A nanobody against a proline-rich surface of a DUF1573 protein

Proline-rich loops pose an awkward chemical problem: their rings offer only shallow nonpolar surfaces, and proline has no backbone NH to donate a hydrogen bond. On this DUF1573 domain-containing protein from Bacteroidota, such loops lay among aliphatic and acidic residues, so a binder had to cover nonpolar patches without stranding polar groups. All structures and binding outcomes here were computed, with no affinity measurement behind them.

Target sequence: MTPNSPISTGEGDAPVTPVGPTTNMTFDEMTFDFGTVNDGEKVRHAYKFKNTGNEPLIISNATGSCGCTVPQWPQDPIAPGATGEIMVEFDSKNKPGRQTKTVTITANTNPVTTRLTITGEVAGGAAVQ

Starting nanobody: QVQLQESGGGLVQAGGSLRLSCAASGRTDGIILMAWFRQTPGKEREFVAAISLRSGKTLYADSVKGRLTISRGNAKNTVSLQMNVLKPDDTAVYYCAAYDFRGNNVTRYWGQGTQVTVSS

The predicted pose of the binder on its target:
């Protein structure tokens, strides 16, 4: 096998590895419970991780399960052994009751997606006395 | 297709310096990161250093911080590894790598490697 054998075609006798080089992204916690907030409050949480593999970690995308849940992630690669964080903001406006939202991260990991969860209670407005 | 050509390896006494270079050719438009790995017999290749071709930010393995420096070279898609205060433990084959980004997939290309030997 040559050292410059990129994944190009899958036809033929040999198996093809479709995802390329992989590493591991290990989070301290994958679920954050924000407790109770009032309708309209914004919740921010940083999900801290470490690149526990032997390749540079490249995060290509992160998306929330709704427009109310917005992630921010490192744009540059993360060295083996180094740390980073995914900052997640949840907007509770017009979302009373129990809320569970997710962020799906795509990276050069196996599996290629990792799911983070933000959950908690959004209190409705109080009636005027 | 991306081809990588390393140069600059050789024999050096402990405490000495070497400068490795790597040039990428072929379909280079998608390369986002260039890196150096090294390998001693009987061990897996280990990450040494990388530089983002977009931002110029550098990444280093803890074992080489302060002694080895990766930088962009003068030519496009060329990187260098300046190796100072070399130790016998730095003896290895040094491989250049380039990471090409297509959609959500990363493809890595390797060079042929260049031998660095540090004598005591």
């Amino acid at each position: 096998m040559t050292p410059n054998s990129p994944i190009s075609t899958g036809e033929g006798d040999a198996p093809v590895t479709p995802v390329g080089p992989t590493t591991n992204m290990t989070f301290d916690e994958m679920t954050f419970d924000f407790g109770t907030v009032n309708d309209g409050e914004k919740v921010r949480h940083a999900y801290k991780f470490k690149n526990t593999g032997n390749e540079p970690l490249i995060i290509s995308n992160a998306t929330g399960s709704c427009g109310c849940t917005v992630p921010q992630w490192p744009q540059d690669p993360i060295a083996p052994g180094a740390t980073g964080e995914i900052m997640v903001e949840f907007d509770s406006k017009n979302k009373p009751g129990r809320q569970t939202k997710t962020v799906t991260i795509t990276a050069n990991t196996n599996p290629v997606t990792t799911r983070l969860t933000i959950t908690g209670e959004v209190a409705g407005g109080a009636a005027v006395q | 297709q991306v081809q990588l050509q390393e140069s600059g390896g050789g024999l050096v006494q402990a405490g000495g310096s070497l400068r490795l270079s790597c040039a990428a050719s072929g379909r280079t438009d998608g390369i986002i990161l260039m890196a150096w790995f090294r390998q001693t017999p009987g061990k897996e290749r280990e990450f040494v250093a990388a530089i983002s071709l977009r931002s110029g930010k550098t990444l280093y393995a803890d074992s080489v911080k302060g002694r080895l420096t990766i930088s962009r070279g003068n030519a496009k898609n060329t990187v260098s590894l300046q190796m100072n205060v070399l130790k016998p433990d730095d003896t290895a084959v040094y491989y250049c790598a380039a990471y090409d980004f297509r959609g959500n997939n990363v493809t890595r290309y390797w060079g042929q490697g260049t031998q660095v030997t540090v004598s005591s």

Residues are numbered sequentially along each chain, without an antibody scheme, and belong to the nanobody unless labelled as the target's. Each design was compared with the parent, the best sequence up to that point.

(1) The mutations p.Tyr99Ser and p.Thr107Ile, both in CDR3, made the nanobody far less likely to bind, by the model. Tyr99 had lain against target Pro21 and Pro56 and hydrogen-bonded to target Glu55, whereas Thr107 had no stable partner. The variant could not be placed reliably. Serine lacks tyrosine's ring and reach, a plausible but unisolated cause.

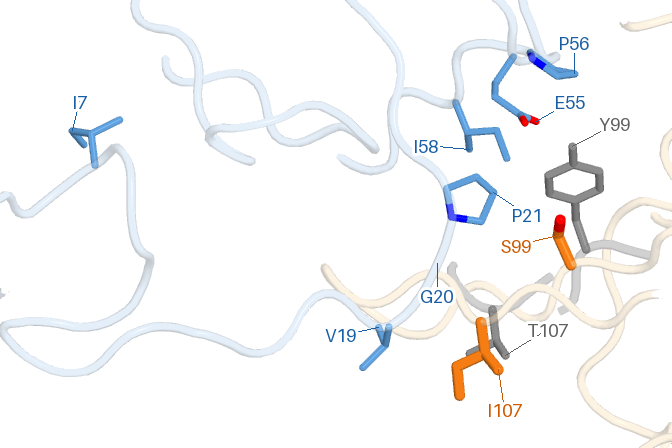
The p.Tyr99Ser and p.Thr107Ile sites near target Pro21, Glu55 and Pro56, with old side chains gray, new ones orange and target residues blue. Only one of the repeated predictions is pictured each time, with dashes for its possible hydrogen bonds; some don't hold up in repeat predictions, and the text doesn't count them.

(2) With p.Lys57Arg in CDR2 and p.Tyr109Arg in CDR3, the modelled likelihood of binding was essentially unchanged. Arg57 rested on target Asp76 as lysine had, conserving the positive charge, and neither residue at 109 engaged the target steadily. Phe101 and Val106 gained contact with target Asn108, but the parent stood.

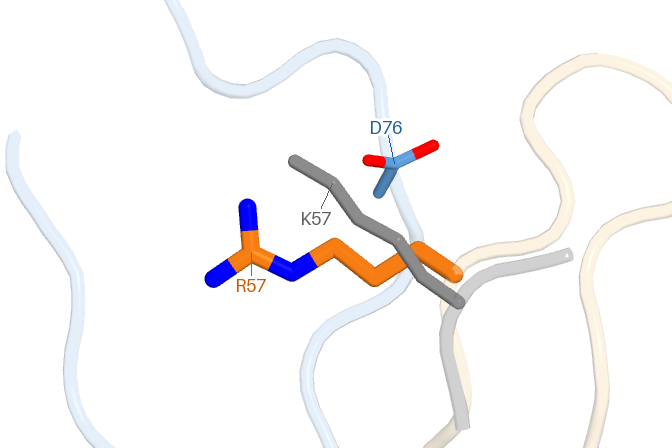
The p.Lys57Arg mutation beside target Asp76.

(3) Combining p.Leu33Val in CDR1 with p.Thr107Trp left the design less likely to bind in the model. Val33 kept target Pro77 but traded target Pro56 for Ile58, while Trp107 reached target Pro21 and Ile58. The nanobody bound in a different orientation, suggesting that the bulky indole may have gained its contacts at the expense of the overall fit.

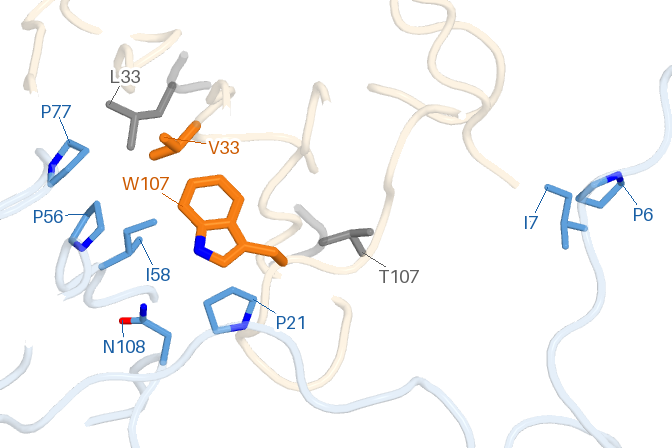
The p.Thr107Trp and p.Leu33Val mutations among target Pro21, Pro56, Ile58 and Pro77.

(4) The CDR2 pair p.Ser52Tyr and p.Leu59Phe was predicted to be far less likely to bind. Ser52 had grazed target Asp76, and Leu59 had covered target Pro77 and Ala79. No dependable arrangement emerged for the variant; the aromatic rings perhaps crowded this target loop.

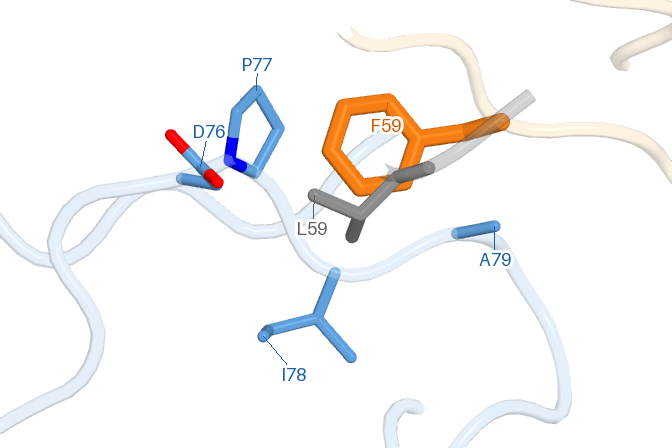
The p.Leu59Phe mutation by target Asp76, Pro77 and Ala79.

(5) Introducing p.Leu33Ile and p.Lys57Tyr lowered the computed likelihood of binding. Ile33 moved from target Pro56 to Ile58 while retaining target Pro77, and Tyr99 also lost target Pro56. Tyr57 still met target Asp76, but without a complementary charge. Either difference could have outweighed the new contact between Val106 and target Asn108.

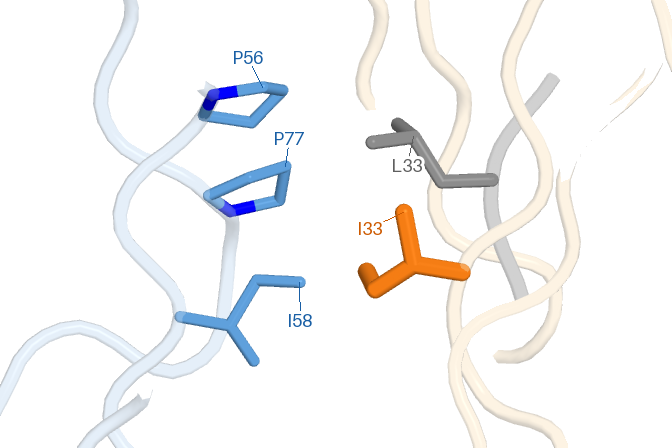
The p.Leu33Ile mutation with target Pro56, Ile58 and Pro77.

(6) A design carrying p.Asn105Leu and p.Arg108Ser in CDR3 was more likely to bind, by the model, and became the parent. Asn105 had only brushed target Pro18 and Val19, whereas Leu105 found nonpolar contact on target Val112. Ser108 gave up arginine's salt bridge to target Glu55 and lightly touched target Gly20 and Pro21. As the nanobody shifted, Asn104 gained a backbone hydrogen bond to target Ser60 and Leu33 reached target Ile58. The rearrangement apparently more than repaid the lost salt bridge.

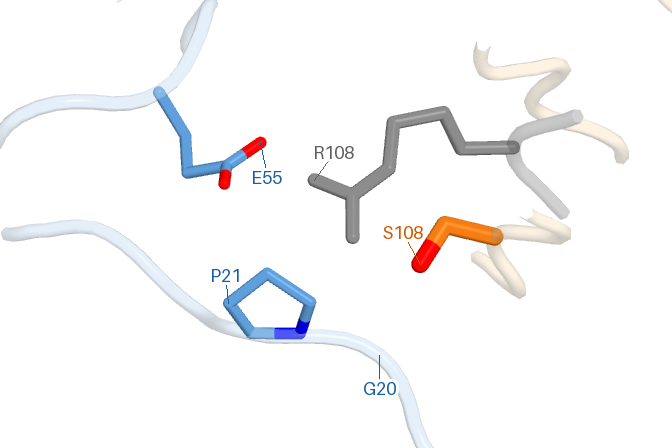
The p.Arg108Ser mutation near target Gly20, Pro21 and Glu55.

(7) The CDR3 mutations p.Arg102Ile, p.Gly103Lys and p.Val106Ser gave a design that the model judged less likely to bind. Neither Ile102 nor Lys103 held the target. Ser106 formed a backbone hydrogen bond with target Val19 but abandoned valine's nonpolar partner, target Ile58. Asn104 lost target Ser60 and Asn61, and Leu105 lost target Val112, so the added bond seemed a poor exchange.

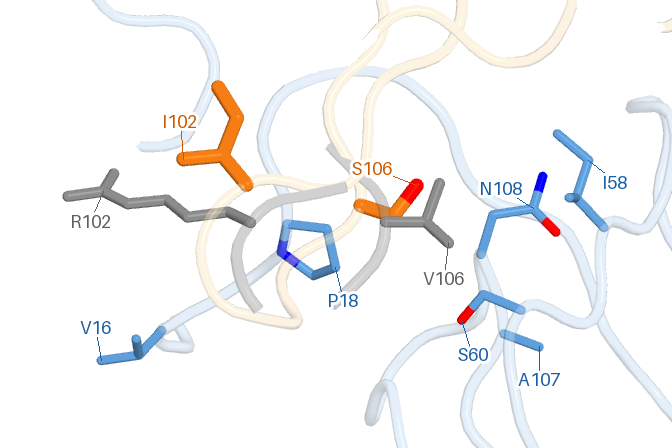
The p.Val106Ser and p.Arg102Ile mutations, with target Pro18, Ile58 and Asn108.

(8) After p.Arg102Trp and p.Val106Arg, binding became far less likely in the prediction. Trp102 found no lasting partner, and Arg106 exchanged packing on target Ile58 and Asn108 for a backbone bond with target Val19. The nanobody moved, again losing the contacts of Asn104 and Leu105 described above. A long, charged side chain probably suited valine's niche poorly.

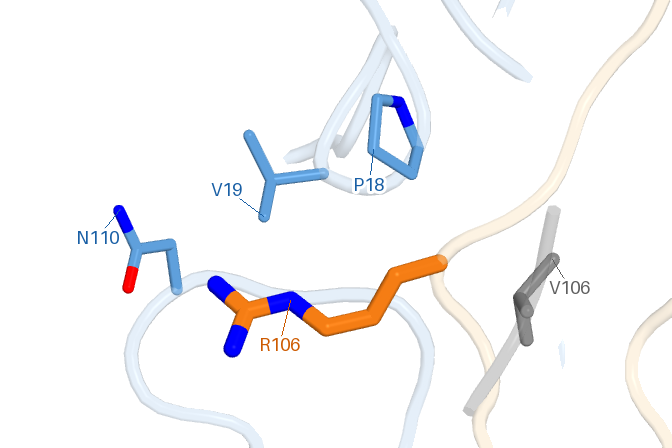
The p.Val106Arg mutation near target Pro18 and Val19, with the old binder laid onto the new pose.

(9) Together, p.Phe101Ile and p.Asn104Gly in CDR3 made the nanobody more likely to bind, by the model, and both were carried forward. In a shifted pose, Ile101 kept target Ser60 but released target Ile58. Gly104 preserved the backbone bond to target Ser60 while shedding contacts with target Asn61 and Thr106. These contacts did not explain the gain, although smaller side chains may have let the loop settle more comfortably.

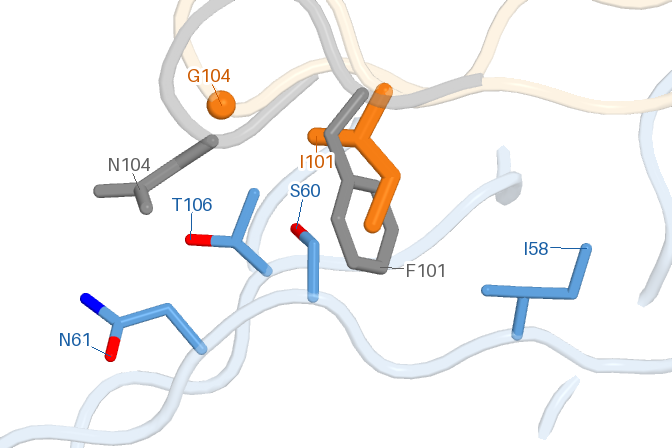
The p.Asn104Gly and p.Phe101Ile mutations facing target Ile58, Ser60, Asn61 and Thr106.

(10) With p.Ile32Lys in CDR1 and p.Tyr99Asp, the predicted chance of binding fell sharply. Ile32 had skimmed target Ile58, while Tyr99 had bonded to target Glu55 and covered target Pro56 and Ile58. The model found no convincing complex. Both mutations brought charge to a nonpolar patch, and aspartate would be expected to repel target Glu55.

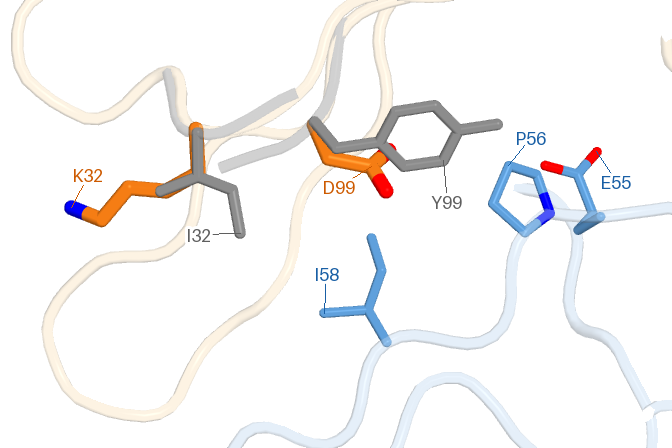
The p.Tyr99Asp and p.Ile32Lys mutations near target Glu55, Pro56 and Ile58, with the variant laid onto the earlier design's pose.

(11) The combination of p.Leu59Tyr, p.Ile101Ser and p.Thr107Ala was far less likely to bind, according to the model. Tyr59 retained target Pro77 but not Ala79, while Ser101 and Ala107 kept only glancing contact with target Ser60 and Val19, respectively. Lys57 left target Asp76, and Leu105 left target Val112. Packing thus thinned in both CDR2 and CDR3, and no single mutation could be blamed.

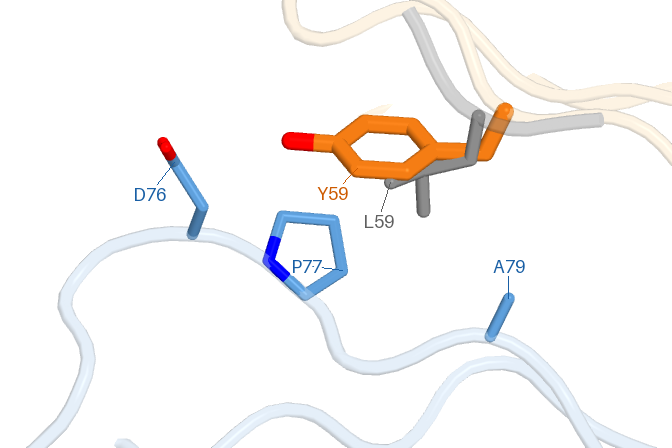
The p.Leu59Tyr mutation alongside target Asp76, Pro77 and Ala79.

(12) The mutations p.Ile31Val and p.Leu33Ala in CDR1, with p.Thr107Ser, raised the modelled likelihood of binding and supplied the next parent. Position 31 remained unengaged. Ala33 surrendered leucine's packing on target Pro56, Ile58 and Pro77, merely brushing the latter two, and Leu105 lost target Val112. However, Ile32 settled on target Ile58, and hydrogen bonds appeared from Ser52 to target Asp76, Arg54 to the backbone of target Gln75, and Ser107 to the backbone of target Val19. Trimming the side chains may have allowed these polar groups to approach.

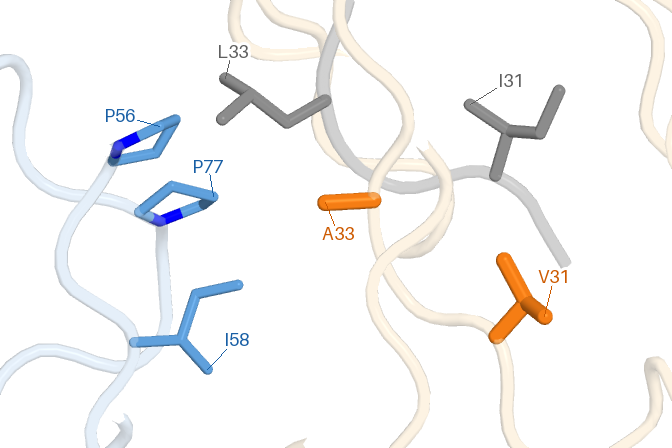
The p.Leu33Ala and p.Ile31Val mutations, with target Pro56, Ile58 and Pro77.

(13) Making p.Lys57Ser and p.Val106Ile left the nanobody about as likely to bind, by the model. Ser57 hydrogen-bonded to target Asp76, which suggested that a hydroxyl could stand in for lysine's charge. Ile106 kept valine's contacts with target Ile58, Ala107 and Asn108 and added target Ser60. Neither mutation was retained.

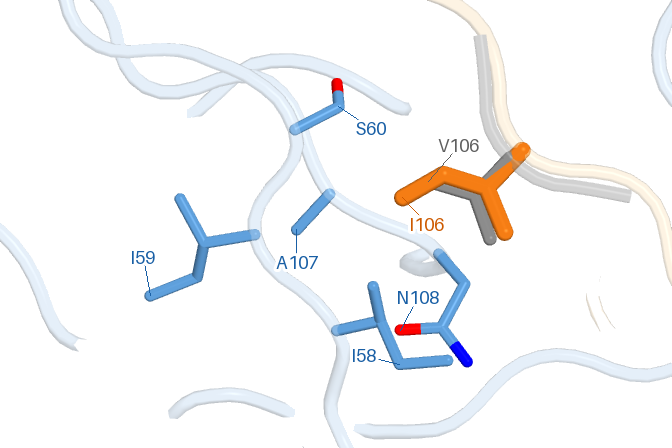
The p.Val106Ile mutation among target Ile58, Ser60, Ala107 and Asn108.

(14) Pairing p.Ile101Met with p.Val106Ile made no appreciable difference to predicted binding, and the parent was kept. Met101 lay on target Ser60 as isoleucine had. Ile106 gained target Ser60 but lost target Ala107, and Ser52 lost its bond to target Asp76. Both mutated positions appeared to tolerate these similar nonpolar side chains.

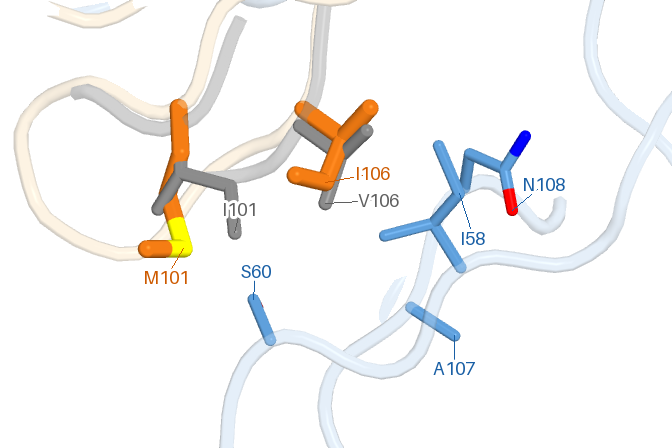
The p.Val106Ile and p.Ile101Met mutations near target Ile58, Ser60 and Asn108.

(15) The model rated a design with p.Ser52Ile, p.Lys57Tyr and p.Ser108Leu far less likely to bind. Ile52, lacking a hydroxyl, traded the bond to target Asp76 for contact with target Pro77, and Tyr57 scarcely reached target Asp76. Leu108 lost serine's backbone bond with target Val19. The nanobody shifted, breaking the hydrogen bonds of Arg54 and Ser55 and separating framework Phe37 from target Pro56. Added bulk had probably prevented a close approach.

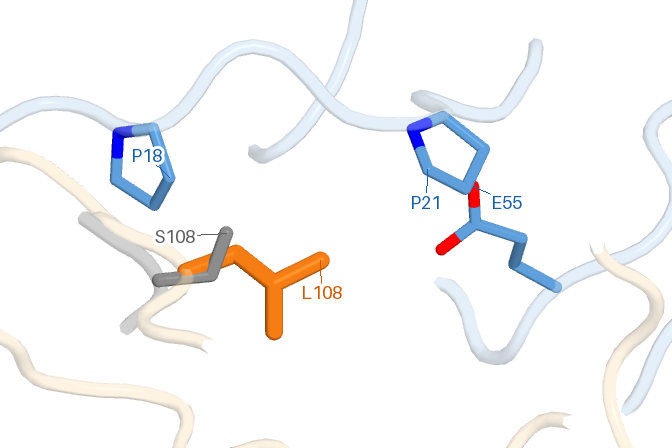
The p.Ser108Leu mutation near target Pro18, Pro21 and Glu55, with the old binder laid onto the new pose.

(16) Under p.Val106Leu, p.Ser107Leu and p.Ser108Ile, the design became less likely to bind, by the model. Leu106 kept target Ile58 and Asn108, but positions 107 and 108 lost their hydrogen bonds to the backbone of target Val19. In the displaced pose, Tyr99 let go of target Glu55, and both it and Phe37 left target Pro56. Greater hydrophobicity seemed a poor substitute for a close polar fit.

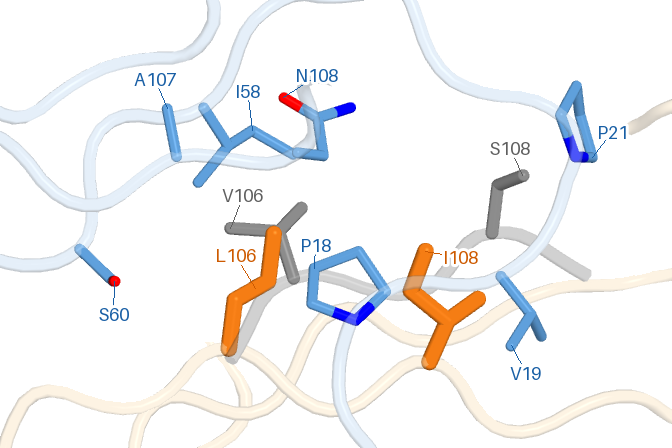
The p.Val106Leu and p.Ser108Ile mutations around target Val19, Pro21, Ile58 and Asn108.

Design 12 was the best overall. It had a confidently predicted interface and was far more likely to bind than the starting nanobody, by the model. It carried p.Ile31Val, p.Leu33Ala, p.Phe101Ile, p.Asn104Gly, p.Asn105Leu, p.Thr107Ser and p.Arg108Ser.

Final nanobody: QVQLQESGGGLVQAGGSLRLSCAASGRTDGVIAMAWFRQTPGKEREFVAAISLRSGKTLYADSVKGRLTISRGNAKNTVSLQMNVLKPDDTAVYYCAAYDIRGGLVSSYWGQGTQVTVSS

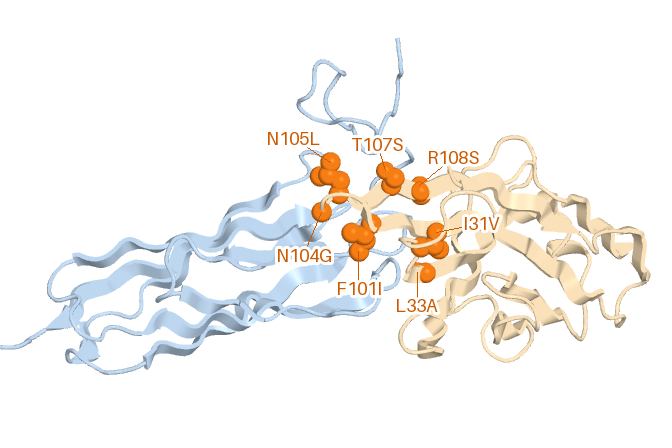
The whole final complex, with the target pale blue, the binder pale orange and side chains that differ from the start as orange spheres.

Because mutations always came in groups, individual preferences remained inferences. The predictions favored a nonpolar core over target Pro56 and Ile58, supplied by Tyr99, Ile32, valine or isoleucine at 106, and framework Phe37 and Phe47, with Tyr99 also bonding to target Glu55. They favored Leu59 on target Pro77 and Ala79, isoleucine or methionine at 101 against target Ser60, and Leu105 on target Pro18.

Around that core, the predictions favored small residues: Ala33, Gly104 bonding to target Ser60, Ser52 and Ser55 at target Asp76, and Ser107 and Ser108 against the backbone of target Val19. Lysine, arginine or serine served at 57. The substitutions to avoid, on this computed evidence, were replacement of Tyr99, charged or polar residues at 32 and 106, aromatics at 57 and 59, and large hydrophobic side chains at 52, 107 and 108.